A proline on an exposed strand, flanked by helices, marks the binding site on the target, the L-amino acid N-acyltransferase YncA from Roseibium. An 84-residue minibinder faces it with its second and third helices. All structures and binding effects here are computed, not measured.

Target: MKDIVLTVTSPPSNLKPIVRPARVEDLDGVLALFRQLIPDDPVLDPETARTTWARLLSSGFTTVFVTEIDGLPAACCTLAIIPNLSRGARPYGVIENVITDAAHRRKGLGHAVLHAARDLAWQEGCYKLLLATGSKKESTLRFYETAGFRTGTKTYFEMRQN

Starting binder: MEEFKEVLKKIFGLLVYKGLGMSEIEIRARAASIYKQLSFKYLQYMKAKGVSSEKLRRAARSMRRFYREELSRLLRRVRRLKRR

The predicted pose of the binder on its target:
């Protein structure tokens, strides 16, 4: 089947999201999403951002997924797959930085990136996939539950550097 | 599987020449991005065809091994060409 031909002939008003691993060129779009999640974060100088992005993309342990609309990232998440000796040497996955652009909410974009991360985690042999949220909102809990996650299975602890 | 390998080799061949103007970390980032894009599409295609979880994992391992070999080859070629 000629995917290129079908893609070119698709109606331009089709807003169906495309979920994919991030590209080098997605940096500015992903940074824009991060500014929504953490608006008070320091602004990175461009070289630090580019170098950090290259390290993130080149890592064999991490994959950044984006959902794009009209060529721009509108949602993202980061999956880390951790090698493991337990459970028959099966790895496990950790998800961080789940963001949906405020302008594109309620279009399933957040679920799309989470499910892409899940699919990769299962394909890589992970026996579990985990994340944490600082939000206590019922809507946030429902969002993760309807994506397939369960809460209350473990106690979460963190230590922050001052 | 053979289609994935042929496409990856072709794109990495083109990346050798673009890589002459890039740092090694940038080459690695672009190569990794290309691999992740292609393998994601191929595995999603297999999943849509109903391929078992065991076969999906086996394909993922095979693609990862092939990628590591091609990345090593790519980096050696770039280093050699930069030395003149």
């Amino acid at each position: 089947m000629k995917d290129i031909v079908l893609t070119v002939t698709s109606p331009p008003s089709n807003l169906k999201p495309i979920v994919r691993p991030a590209r080098v060129e997605d940096l500015d779009g992903v940074l824009a999403l991060f500014r929504q999640l953490i608006p008070d974060d320091p602004v990175l100088d461009p070289e630090t951002a580019r170098t950090t992005w290259a390290r993130l993309l080149s890592s064999g342990f991490t994959t950044v997924f984006v959902t794009e609309i009209d060529g721009l990232p509108a949602a993202c998440c980061t999956l880390a797959i951790i090698p493991n000796l337990s459970r028959g040497a099966r790895p496990y996955g950790v998800i961080e930085n789940v963001i949906t652009d405020a302008a594109h909410r309620r279009k399933g974009l957040g679920h799309a990136v989470l499910h892409a991360a899940r699919d990769l985690a299962w394909q890589e042999g992970c026996y579990k996939l985990l994340l944490a949220t600082g939000s206590k909102k019922e809507s946030t809990l429902r969002f993760y539950e309807t994506a397939g996650f369960r809460t209350g299975t473990k106690t979460y602890f963190e230590m922050r550097q001052n | 599987m053979e289609e994935f390998k042929e496409v990856l080799k072709k794109i990495f061949g083109l990346l050798v020449y673009k890589g002459l103007g890039m740092s090694e970390i940038e080459i690695r980032a672009r190569a990794a991005s290309i691999y992740k894009q292609l393998s994601f599409k191929y595995l999603q295609y297999m999943k849509a065809k109903g391929v078992s979880s065991e076969k999906l994992r086996r394909a993922a391992r095979s693609m990862r091994r092939f990628y590591r070999e091609e990345l090593s080859r790519l980096l050696r070629r770039v280093r050699r060409l930069k030395r003149r």

Each round changes binder residues in the best design so far.

Problem 1. Compare K36Q+Q37N with the starting binder: which is predicted to bind more tightly?

Solution. The variant, which is carried forward. In the second helix, Q36 still rests on target P21 but lacks lysine's hydrogen bonds to the backbone of target L57, S59 and T62. The shorter N37 keeps glutamine's packing and backbone bond with P21. These contacts do not explain the gain.

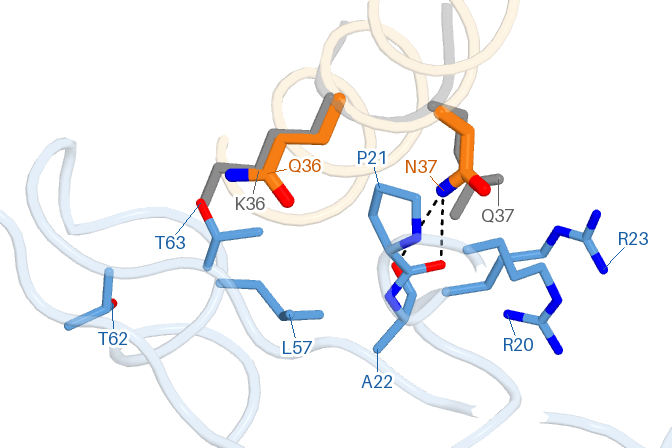
K36Q+Q37N near target P21 and L57, with old side chains gray, new ones orange and target residues blue. Dashes in these pictures mark polar contacts in a single prediction; the text follows the consensus of the predictions, so the two can differ.

Problem 2. Is R30H+A32R+S53Q likely to gain or lose affinity?

Solution. Neither: predicted affinity holds, and the changes are set aside. In the second helix, R32 reaches the backbone of target L57, S59 and T62, while H30 keeps arginine's contact with target V24 but loses its salt bridge to target E25. Third-helix Q53 only grazes the target. Gains and losses may cancel.

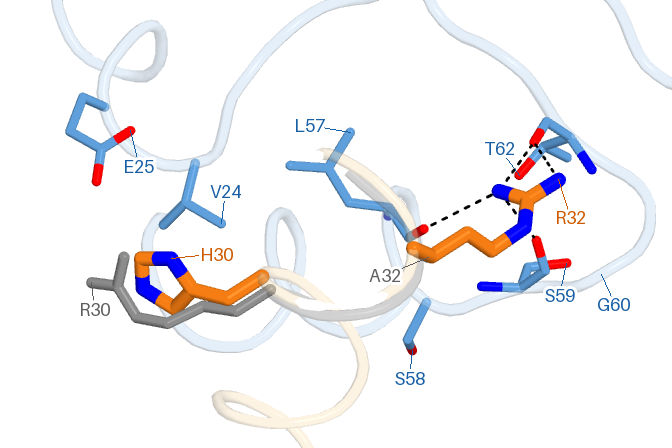
A32R and R30H near target V24, E25 and L57.

Problem 3. Is A32R+A60N predicted to be the better binder?

Solution. No, it is predicted worse and is dropped. R32 makes the same backbone bonds, and third-helix N60 adds a hydrogen bond to target E124. Both alanines made little contact, so the contacts leave this loss unexplained.

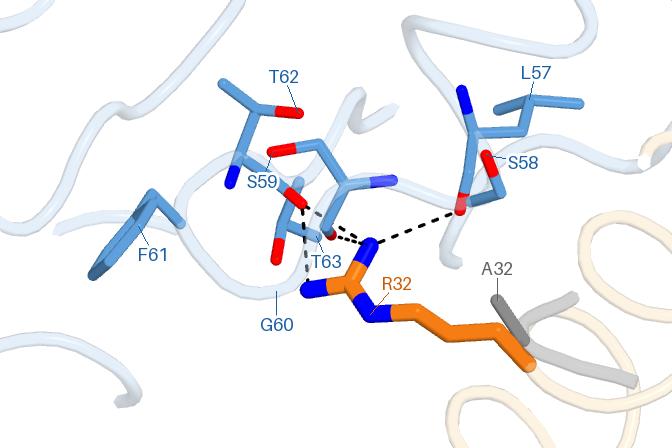
A32R beside target L57, S59 and T62.

Problem 4. Will A29V+Q36E+F40W let the binder engage more strongly in the model?

Solution. No, far less strongly in the prediction, and it is discarded. No reliable complex emerges, so explanations are tentative. In the second helix, A29 sits against target A54, and F40 against target V19, R20, P21, F65 and A116. Larger side chains may crowd these spots, or the new charge at binder position 36 may be unwelcome.

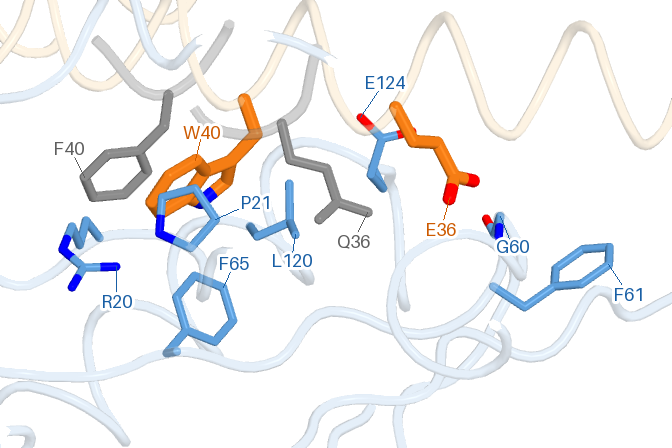
F40W and Q36E near target P21 and F65.

Problem 5. Could E3A+A60N+R64K give a tighter predicted hold?

Solution. Yes, the modelled hold is tighter, and all three changes stay. In the third helix, N60 hydrogen-bonds to target E124, which alanine only brushed, and K64 preserves arginine's salt bridge to it. First-helix position 3 makes no lasting contact either way. The new bond may help, but N60 also appears in round 3's loss, so it cannot take sole credit.

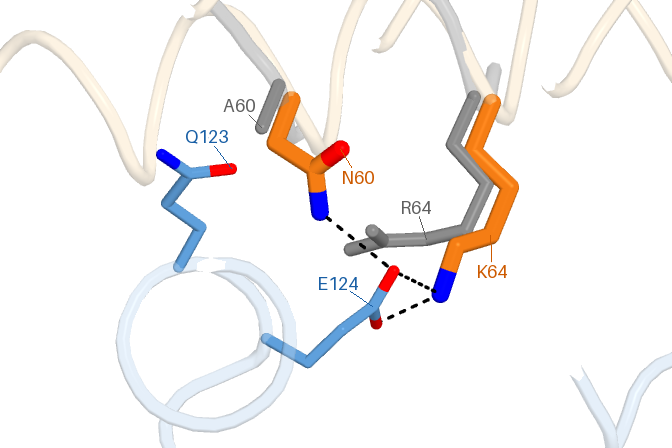
A60N and R64K beside target Q123 and E124.

Problem 6. After A32V+K47Q, does predicted binding go down?

Solution. Yes, it goes down, so neither change stays. V32 leans on target L57, where alanine touched target S58. Further along the second helix, Q47 exchanges lysine's salt bridge to target D119 for a hydrogen bond to target Q123. That lost charge pair may outweigh both new contacts and relief from the like-charged target R118.

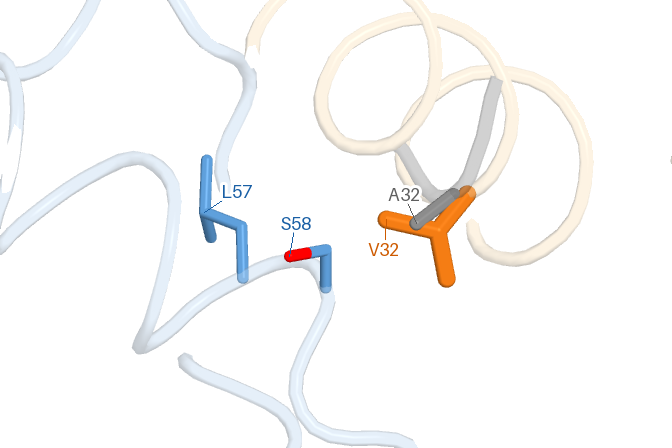
A32V beside target L57 and S58.

Problem 7. Compare R30A+N37D with the best design so far: which is expected to bind more tightly?

Solution. The best design so far, which stands. A30 loses the salt bridge to target E25 and most contact with target V24. D37 loses asparagine's bonds to the backbone of target P21 and A22. Aspartate has a similar shape but no side-chain NH to donate, which may matter here.

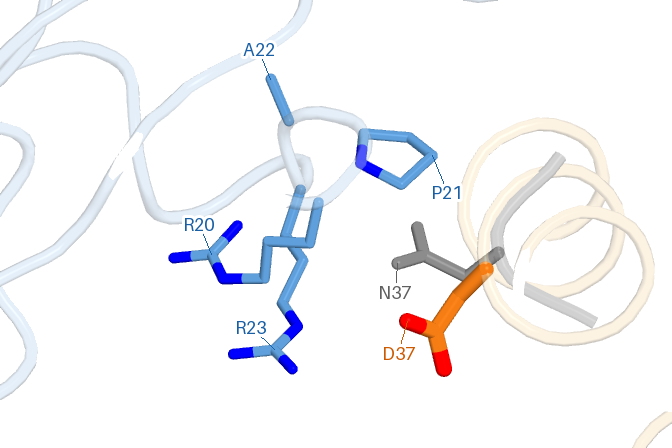
N37D beside target P21, A22 and R23.

Problem 8. Is R57P+K64V likely to raise or lower affinity?

Solution. Affinity is predicted to fall, and the pair is dropped. In the third helix, P57 largely loses arginine's packing against target Q123, and V64 cannot pair with the charge of target E124. Proline also lacks a backbone NH and may disturb the helix.

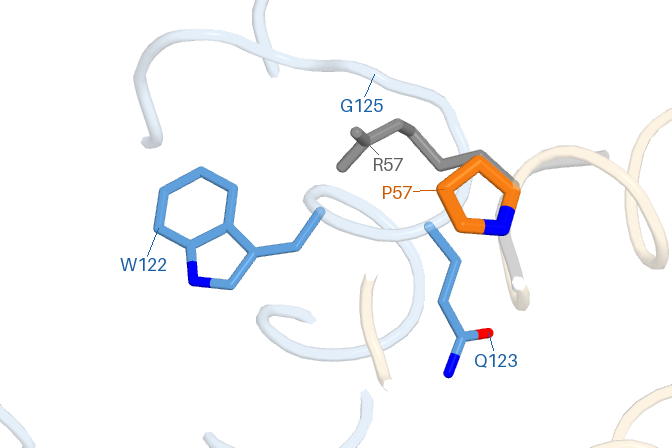
R57P near target W122 and Q123.

Problem 9. Is N37R+K64R predicted to be the better binder?

Solution. No, it is predicted worse and is set aside. R64 keeps the salt bridge to target E124. R37 lies against target P21 and R23 but gives up asparagine's backbone bonds. Their loss, with a positive charge placed beside another arginine, is the likelier cause.

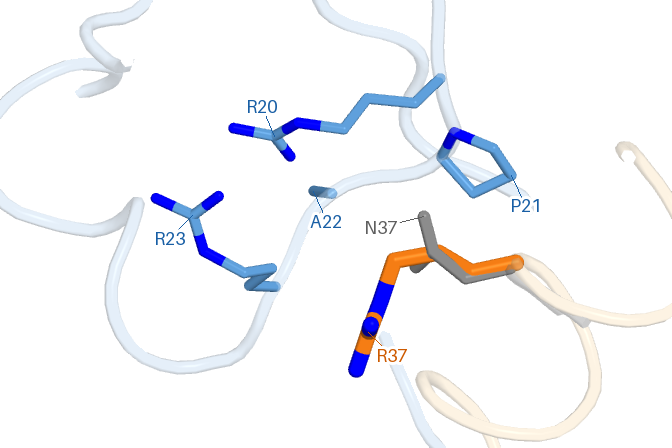
N37R beside target P21 and R23.

Problem 10. Will F40Q+K47Y+N60H strengthen the modelled engagement?

Solution. No, predicted binding is far weaker, and it is discarded. The binder cannot be placed with confidence. The changes remove the ring on the largely nonpolar patch around target F65, the charge facing target D119 and the amide bonded to target E124. Their separate costs are unknown.

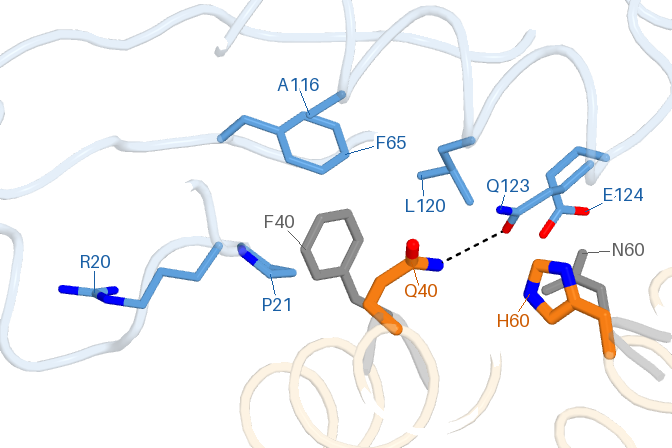
F40Q and N60H near target F65 and E124.

Problem 11. Could I25L+S39R give a tighter predicted hold?

Solution. Yes, a tighter hold is predicted, and both second-helix changes stay. Isoleucine touched target A54, whereas leucine, branching further from the backbone, also covers target T51 and R55. Serine made no lasting contact, whereas R39 lies along target L120 and forms a salt bridge with target E124. Either change or both could account for the gain.

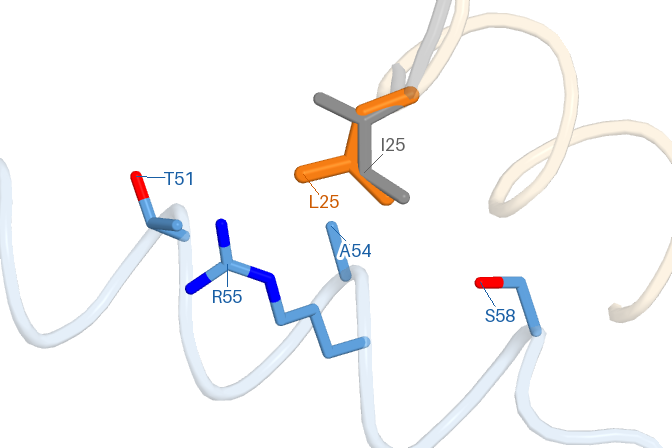
I25L beside target T51, A54 and R55.

Problem 12. After L25F+N60L, does predicted binding go down?

Solution. Yes, it declines, so the pair is dropped. F25 touches the same target residues as leucine despite its bulk. L60 rests on target Q123 and E124 but cannot make asparagine's hydrogen bonds to them. Binder R39 also trades its salt bridge for a hydrogen bond to target T63. A weakened polar network plausibly contributes.

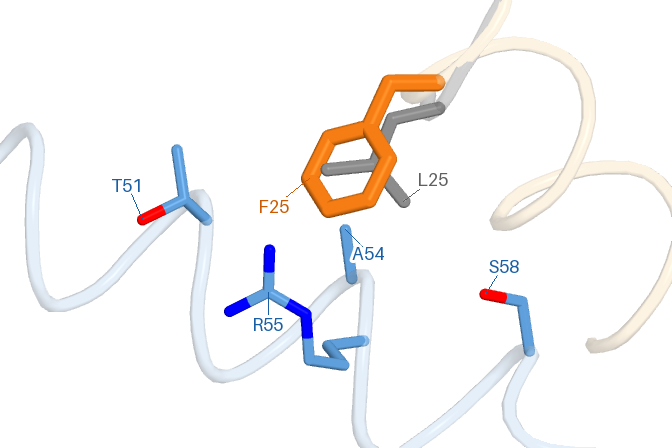
L25F beside target T51, A54 and R55.

Problem 13. Compare R39S+N60A with the best design so far: which is expected to bind more tightly?

Solution. The best design so far, so it is retained. Both restored starting residues lose touch with the target, and binder L43 leaves target Q123. Target E124 loses two partners at once, which suggests that R39 and N60 help jointly without showing each one's share.

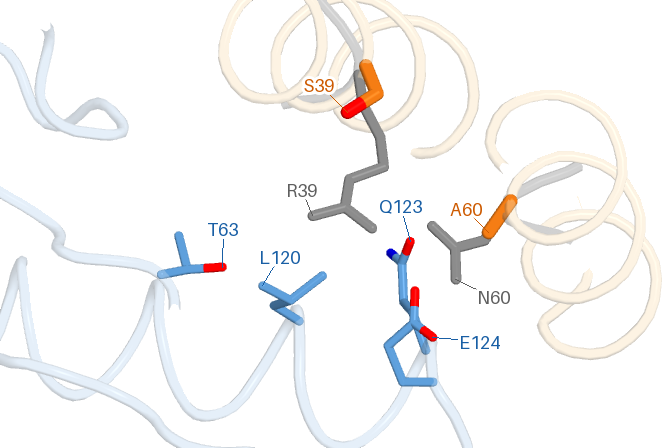
N60A and R39S near target L120, Q123 and E124.

Problem 14. Is N37H+F40Y+K64L likely to gain or lose affinity?

Solution. It is predicted to lose a great deal and is discarded. H37 loses the backbone bond to target P21, and L64 the salt bridge to target E124. Y40 keeps target P21, F65 and A116 but leaves target V19 and R20, perhaps because its hydroxyl fits poorly. Three parts of the interface weaken together.

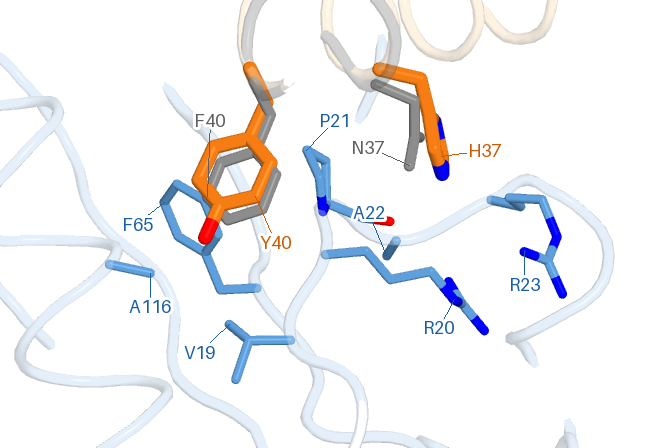
F40Y and N37H near target P21, F65 and A116.

Problem 15. Is A29R+K64R predicted to be the better binder?

Solution. No, it is predicted far worse and is dropped. No dependable binding arrangement appears. R64 pairs with target E124 in earlier designs, so suspicion falls on R29, which may not fit where alanine meets target A54. That agrees with round 4, though neither round tests this position alone.

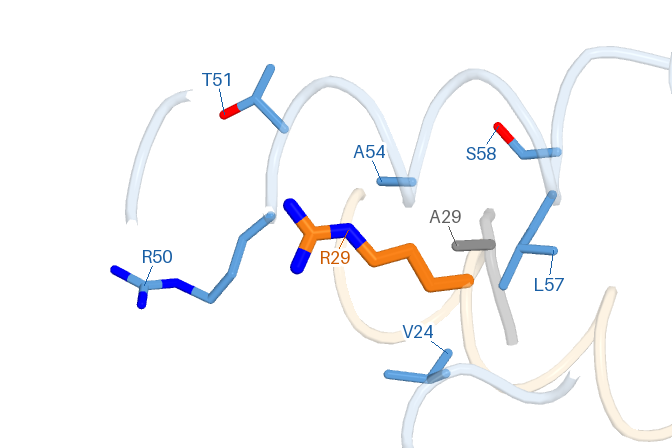
A29R near target A54 and L57.

The best design overall comes from round 11. It carries E3A+I25L+K36Q+Q37N+S39R+A60N+R64K and is predicted to bind far better than the start, with a confidently modelled interface.

Final binder: MEAFKEVLKKIFGLLVYKGLGMSELEIRARAASIYQNLRFKYLQYMKAKGVSSEKLRRANRSMKRFYREELSRLLRRVRRLKRR

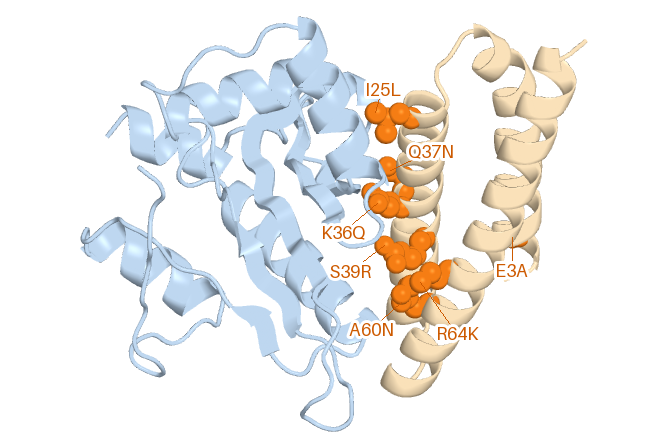
The final complex, with the target pale blue, the binder pale orange and side chains that differ from the start as orange spheres.

The predictions favor phenylalanine at binder position 40, against target P21, F65 and A116, with neutral amides nearby: Q36, and N37 bonding to the target backbone. Along the target helix bearing A54, they favor leucine at binder position 25 and small alanines at 29 and 32. The target's acids call for complementary partners: binder R30 for target E25, binder K47 for target D119, and binder R39, N60 and K64 around target E124. Binder L43 and R57 supply packing against target Q123.

The predictions disfavor enlarging binder position 29, replacing F40, putting proline in the third helix, and giving up N37's backbone bond or the polar partners of target E124. Because every change is tested alongside others, these preferences remain inferences, and extra contacts alone do not ensure better predicted binding.